Editing a minibinder against a Sphingomonadaceae molecular chaperone

The target is a molecular chaperone from Sphingomonadaceae.

Target sequence: MKKLQLAIFSGALSLLASAPAYASGLQVSPVTVTLTAKETADGLTLSNVGDTTVHAQVRVYHWSQDQDGDRLDPSTGLVISPPMVVLKPGGKQLVRVIRTTPAPAEGQPEDAYRVVIDELPVAREDREGIDFVLRYSLPVFIQPAGEKPAPKLSWSLNKVDGKIGISVANAGLKHAQIADVSIRWPDGRQTVLAPGLLGYALPGVSRTWDTAQPWPTTAPEGTLEVRINGHETQHALPLAGSSR

Starting binder sequence: MIKIIREYYDEKDKKIKTIIVLIEEKEDGSILINAIDPKGKIYSLEIPAKYVYNELFVYLIPH

All structures and binding effects here are model predictions, so experiments might show something different.

Step 1. Is the E55R variant predicted to be a stronger or weaker binder than the starting design?

Prediction: Weaker. The binder's loop residue Glu55 forms a salt bridge with target Arg114 while lying near the like-charged Asp70. Arginine reverses this, pairing with Asp70 but facing Arg114. It keeps the backbone hydrogen bond to target Ser137 and adds contact with Leu197 as the binder shifts. The Arg114 pairing appears to be the more valuable one. The starting sequence remains the working design.

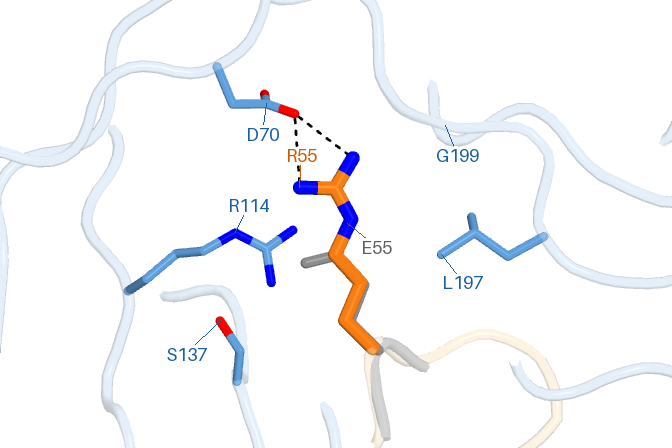
E55R near target Asp70, Arg114, Ser137 and Leu197, with the old side chain gray, the new one orange and target residues blue. Only one of the repeated predictions is pictured each time, with dashes for its possible hydrogen bonds; some don't hold up in repeat predictions, and the text doesn't count them.

Step 2. Is E7R/I23T/Y43L expected to weaken or strengthen binding to the target?

Prediction: It weakens binding. Binder position 7 has no lasting contact either way, and Thr23 loses the hydrophobic contact that isoleucine makes with target Leu6. Binder Tyr43 lies against target Gly129 and Ile130, whereas leucine, in a shifted complex, meets Ala21, Tyr22 and Ile130 through Phe132. Its wider reach does not rescue the combination, which is dropped.

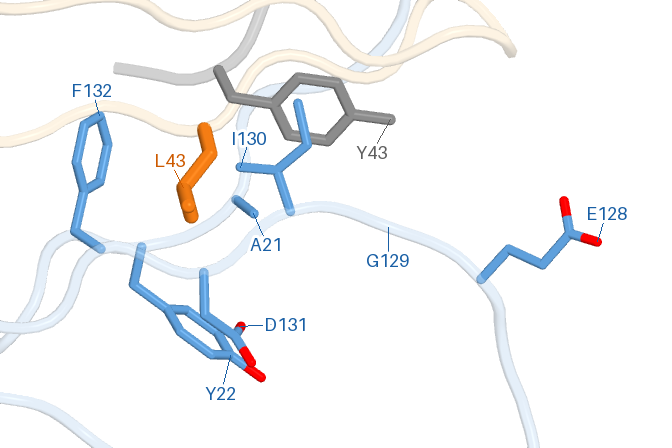
Y43L among target Ala21, Tyr22 and Gly129 through Phe132.

Step 3. What does L56A do to the modelled strength of the complex?

Prediction: It weakens it. Leu56, in the binder's fifth strand, rests against target Leu134 and Tyr136. Alanine reaches only Tyr136, and the binder moves. Lost hydrophobic packing probably outweighs a new contact between binder Tyr51 and target Val28. Leu56 stays.

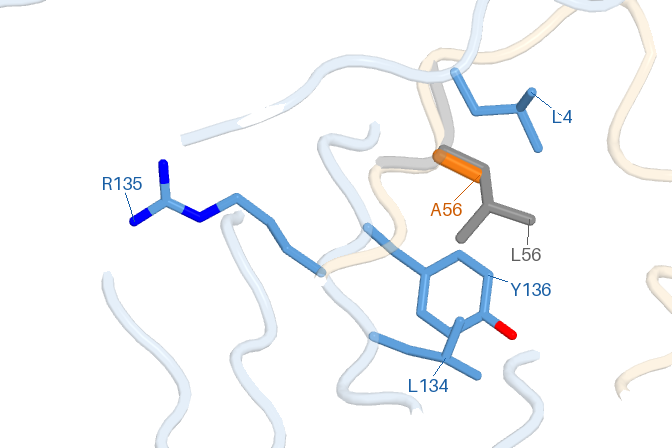
L56A beside target Leu134, Arg135 and Tyr136.

Step 4. Is the F57M variant predicted to gain or lose affinity for the target?

Prediction: Likely neither; affinity probably holds. Although the binder shifts, both residues lie against target Arg135 and share a backbone hydrogen bond with it. That bond needs no particular side chain, and methionine seems an adequate substitute for the ring. An edit that merely ties is not kept.

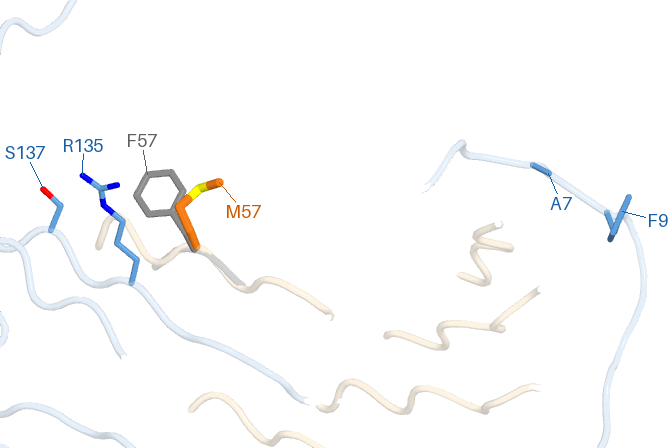
F57M beside target Arg135 and Ser137.

Step 5. Is the E25R variant computed to be a stronger or weaker binder than the working design?

Prediction: Neither, about on par with it. Position 25, in the binder's second strand, has no persistent target contact with either charge. This may be why the reversal matters little, even as the binder repositions. Glu25 stays.

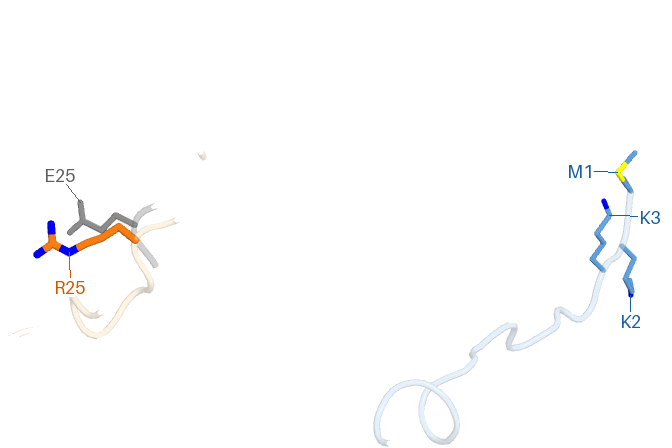
E25R with target Met1, Lys2 and Lys3.

Step 6. Does I33T/I47S/F57W weaken or strengthen predicted binding?

Prediction: It weakens it greatly. Binder Ile33 packs against target Leu6 and Phe132, while threonine only grazes Phe132. Binder Ser47 loses a faint contact with Leu6. Binder Trp57 keeps the interactions with target Arg135 and adds Ser137. Elsewhere, binder Tyr53 leaves target Arg227, and binder Asn54 loses its hydrogen bond to target Val31. Making two hydrophobic strand residues polar is a plausible cause, though neither edit is tested alone. All three are discarded.

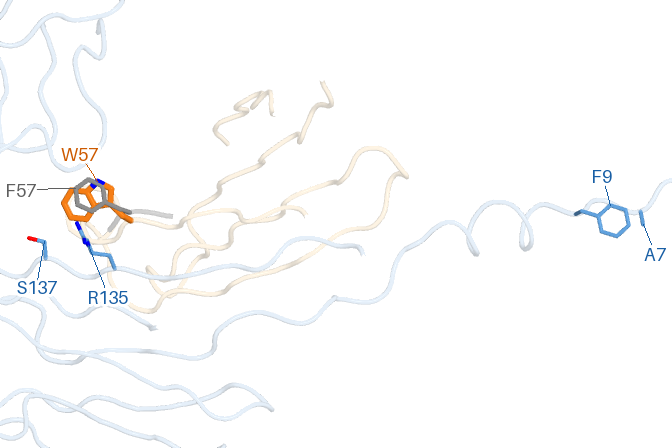
F57W beside target Arg135 and Ser137.

Step 7. What does E25L/N54A/V58I do to the computed strength of the complex?

Prediction: Nothing notable. Binder Leu25 brushes target Ser10, Gly11 and Leu13. Binder Ala54 still touches target Val31 but cannot make asparagine's hydrogen bond. Binder Ile58 retains target Phe132 and Leu134, adds Ile8, and exchanges packing against Leu6 for a backbone hydrogen bond. The shifted binder gains other contacts near the target's N-terminus without a net benefit, so the working design stands.

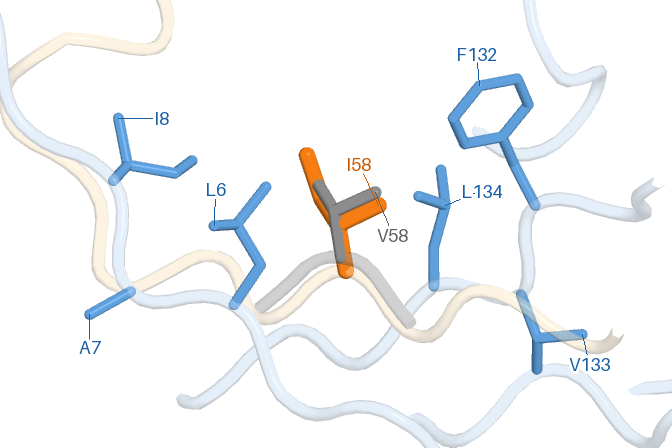
V58I among target Leu6, Ile8, Phe132 and Leu134.

Step 8. Is the L60V variant expected to gain or lose affinity for the target?

Prediction: Likely to gain affinity. Binder Leu60 contacts target Ile130 and Phe132. Valine gives up Ile130, keeps Phe132 and forms a backbone hydrogen bond with target Ala7. As the complex adjusts, binder Tyr43 also reaches Phe132. Valine branches at its beta carbon and favors extended backbones, which may suit a strand paired with the target. L60V enters the working design.

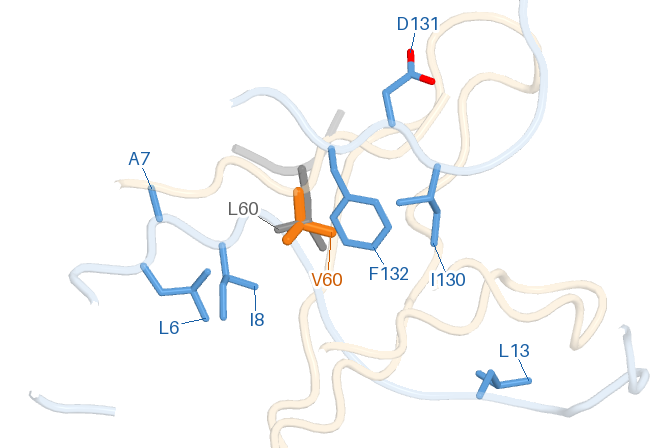
L60V near target Ala7, Ile130 and Phe132.

Step 9. Is the F57E variant predicted to be a stronger or weaker binder than the working design?

Prediction: Neither, about level with it. Binder Phe57 now touches target Gln5 as well as Arg135. Glutamate loses Gln5 but preserves the packing and backbone hydrogen bond with Arg135. No salt bridge appears despite the opposite charges, and the position seems to contribute mainly through its backbone. Phe57 stays.

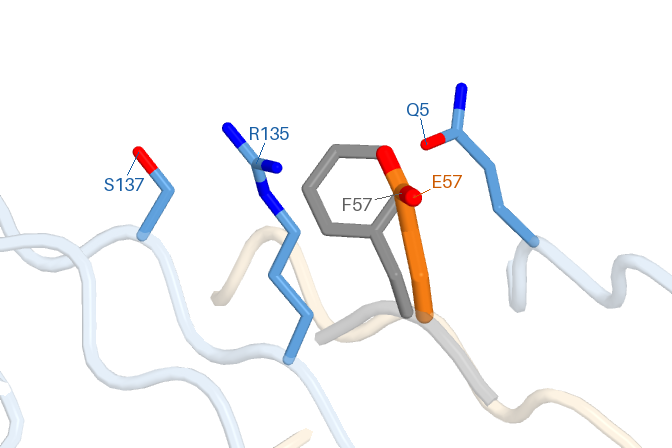
F57E with target Gln5, Arg135 and Ser137.

Step 10. Does T18E weaken or strengthen modelled binding to the target?

Prediction: Neither; it is steady. The binder's placement changes, but neither threonine nor glutamate at this second-strand position holds a target contact. The added charge apparently finds no partner, and the edit is left out.

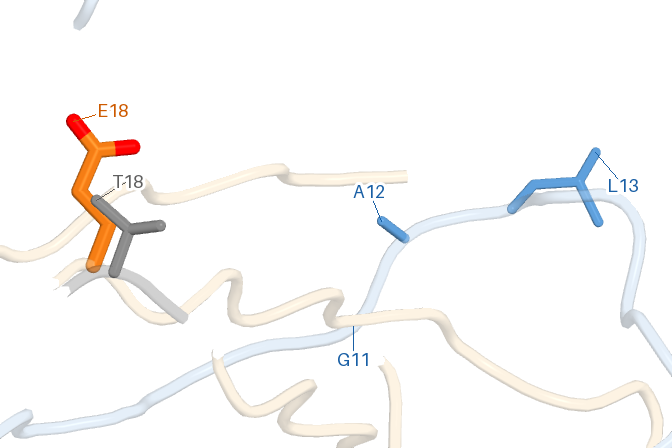
T18E with target Gly11, Ala12 and Leu13.

Step 11. What is I36M/Y43S/L45V expected to do to the strength of the complex?

Prediction: It weakens it. Binder position 36 only skims target Ile130, before and after. Binder Ser43 keeps target Ile130 and Phe132 and hydrogen-bonds to the Ile130 backbone, but loses tyrosine's contact with Gly129. In the shifted complex, binder Val45 adds target Ser24 to its Phe132 contact, and binder Asp37 bonds to the Gly129 backbone. The new hydrogen bonds may not repay the loss of nonpolar bulk. The set is dropped.

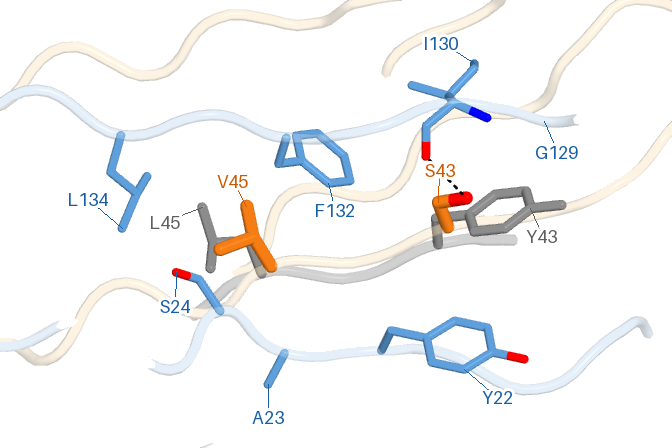
Y43S and L45V near target Ser24, Gly129, Ile130 and Phe132.

Step 12. Is the Y8H variant predicted to gain or lose affinity?

Prediction: Likely to lose affinity. Tyr8, in the binder's first strand, leans on target Ser10 in the working design. The smaller, more polar histidine maintains no contact, and the binder moves. Losing this peripheral support may explain the decline, and Tyr8 stays.

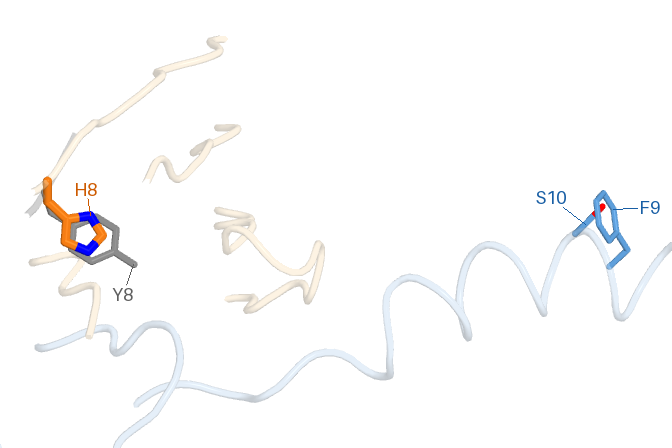
Y8H beside target Phe9 and Ser10.

Step 13. Is the E46K/N54T/V60I variant modelled as a stronger or weaker binder than the working design?

Prediction: Much stronger. Binder Lys46 loses glutamate's contact with target Tyr22. Binder Thr54 gives up the hydrogen bond to target Val31 and only brushes Val31, Tyr136 and Leu138. Binder Ile60 keeps target Phe132 but loses the backbone bond to Ala7. Binder Tyr53 gains a hydrogen bond to target Arg227 while losing one to Gln177, and binder Val52 and Val58 part from target Leu197 and Phe132, respectively. These changes, mostly losses, do not explain so large a gain, and no single edit can be credited. All three join the working design.

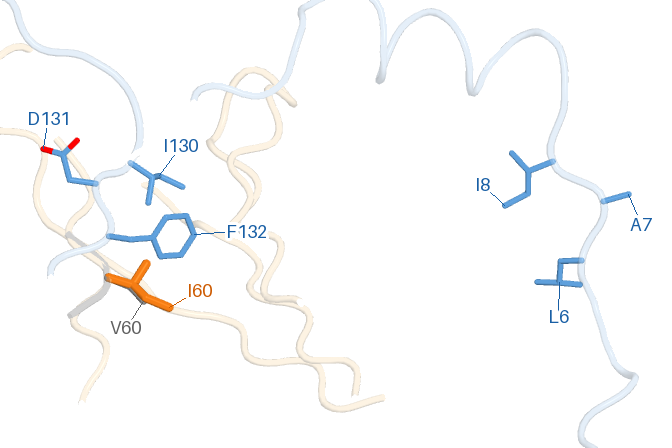
V60I near target Ala7, Ile130 and Phe132.

Step 14. Is I36N/Y43K/H63N predicted to weaken or strengthen binding?

Prediction: It weakens it sharply. Binder position 36 remains marginal. Binder Tyr43 now covers target Ala21, Gly129, Ile130 and Phe132, whereas lysine packs only against Phe132 and bonds to the Ile130 backbone. At the binder's C-terminus, Asn63 loses histidine's contact with target Arg127, keeps Glu128 and the hydrogen bonds to Gly129 and Asp131, and adds another to Gly129. The binder shifts, and the missing tyrosine ring is a reasonable but unproven cause of the decline. None of the edits is kept.

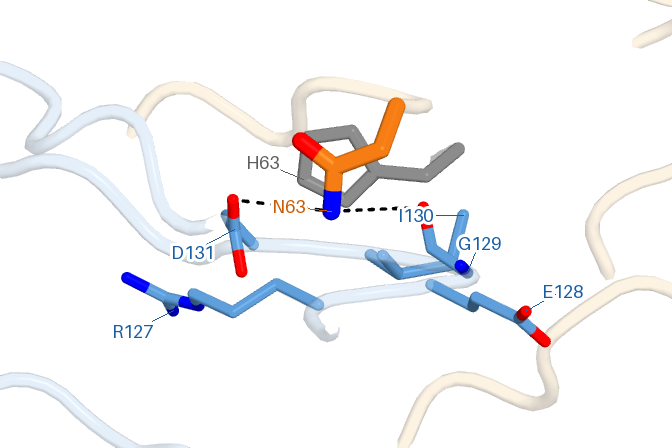
H63N beside target Arg127, Glu128, Gly129 and Asp131.

Step 15. What does I36V/E55D/I60L do to the predicted strength of the complex?

Prediction: It weakens it. Binder Val36 still just grazes target Ile130. Binder Asp55 retains the salt bridge to target Arg114 and the backbone bond to Ser137, and no longer sits close to Asp70. Binder Leu60 adds target Ile8 and Ile130, while binder Val58 regains target Phe132. These contacts do not account for the loss, although it fits the preference for beta branching at position 60 suggested by step 8. The working design is unchanged.

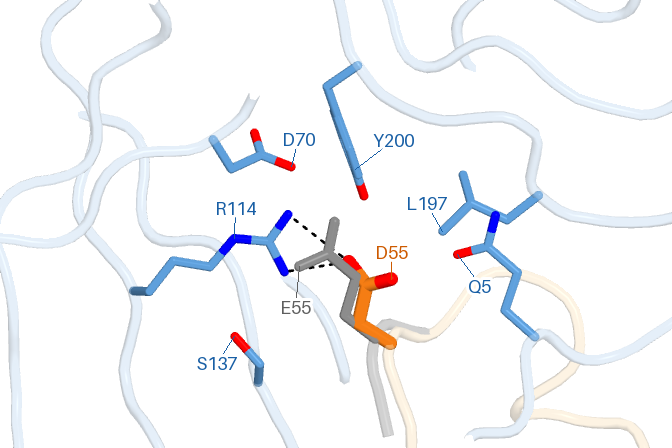
E55D near target Asp70, Arg114 and Ser137.

Step 16. Is the A35Q/D37N/Y43F variant expected to gain or lose affinity?

Prediction: Likely to lose a great deal of affinity. Binder Ala35 sits against target Ile130 and Phe132; glutamine keeps both, adds Gly129 and bonds to the Ile130 backbone. Binder Asn37 loses aspartate's contact with Ile130 and scarcely reaches target Glu128. Binder Phe43 leaves all of tyrosine's partners for target Arg127. A bulkier residue 35 may force this rearrangement, or the lost charge and hydroxyl may matter. A new salt bridge from binder Lys17 to target Glu128 does not compensate, and the set is discarded.

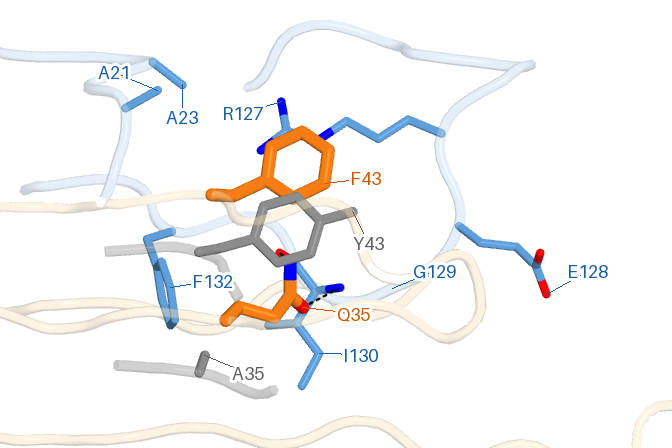
Y43F and A35Q near target Ala21, Arg127, Gly129, Ile130 and Phe132.

Step 17. Is the P62Q variant computed to be a stronger or weaker binder than the working design?

Prediction: Weaker. Binder Pro62 lightly touches target Gly129 and Ile130. Glutamine brushes only Gly129, while binder Val58 regains target Phe132. Such small changes explain little, but proline's rigid ring may help hold the end of the fifth strand in place. Pro62 stays.

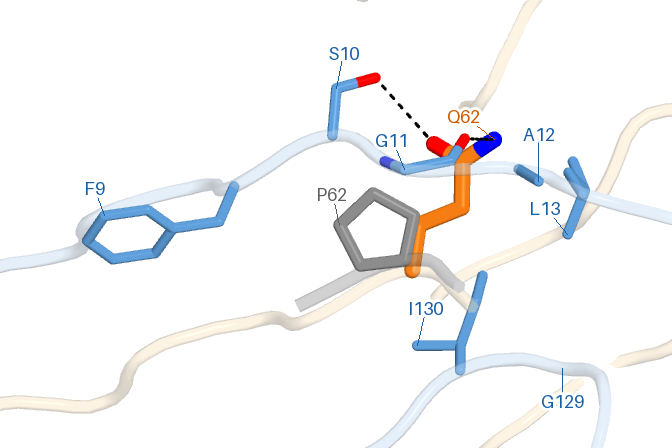
P62Q beside target Gly129 and Ile130.

Step 18. Does G40W/P48L/P62N weaken or strengthen predicted binding?

Prediction: It weakens it. Binder Trp40 loses glycine's faint contact with target Leu15, and binder Leu48, like proline, only skims target Gln27. Binder Asn62 settles against target Ile130, but as the complex shifts, binder Ile19 loses that residue and binder His63 stops packing against target Arg127 and Glu128. Replacing a glycine and two prolines may disturb the backbone's shape. These edits are not kept.

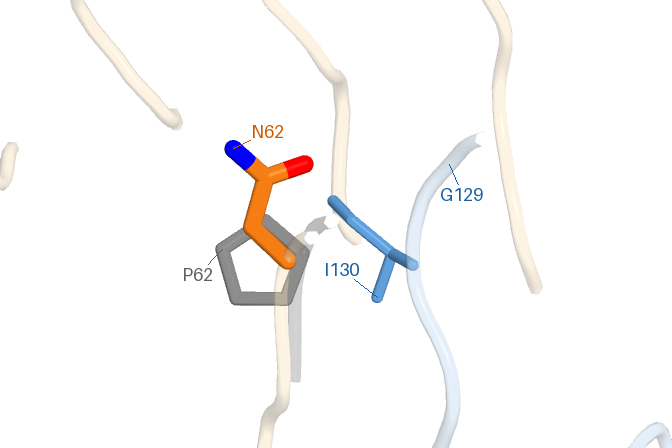
P62N beside target Gly129 and Ile130.

The best design overall carries E46K/N54T/L60I relative to the start, reached through steps 8 and 13. It is predicted to bind far more strongly than the starting design, and its interface is modelled with confidence.

Final binder sequence: MIKIIREYYDEKDKKIKTIIVLIEEKEDGSILINAIDPKGKIYSLKIPAKYVYTELFVYIIPH

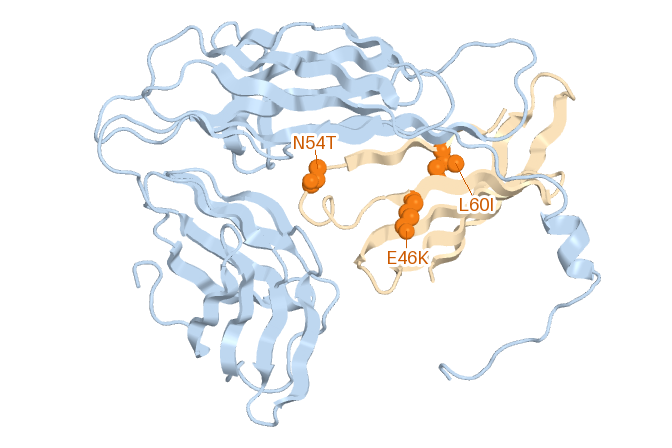
The whole final complex, with the target pale blue, the binder pale orange and side chains that differ from the start as orange spheres.

The predictions favor a binder that pairs its backbone with the target's strand, using binder positions 55, 57, 59, 61 and 63 to bond with target Ser137, Arg135, Val133, Asp131 and Gly129. Along this stretch of the binder, they favor Glu55 opposite target Arg114, a full-sized hydrophobic Leu56 against target Leu134 and Tyr136, a beta-branched residue 60 against target Phe132, and proline at 62. Position 57 tolerates methionine or glutamate.

Target Ile130 and Phe132 appear best covered by close, largely nonpolar packing from binder Ile33, a small Ala35, Tyr43 and Leu45, although that evidence comes from combined edits. Binder Tyr53 hydrogen-bonds to target Asp180 and Arg227 in the best design but is never varied, and binder Lys46 and Thr54 are supported only together with Ile60.

On the binder, the predictions argue against arginine at 55, alanine at 56 and histidine at 8, and every combination that replaces Tyr43 fares worse. They favor preserving hydrophobic packing and backbone shape over trading either for extra hydrogen bonds.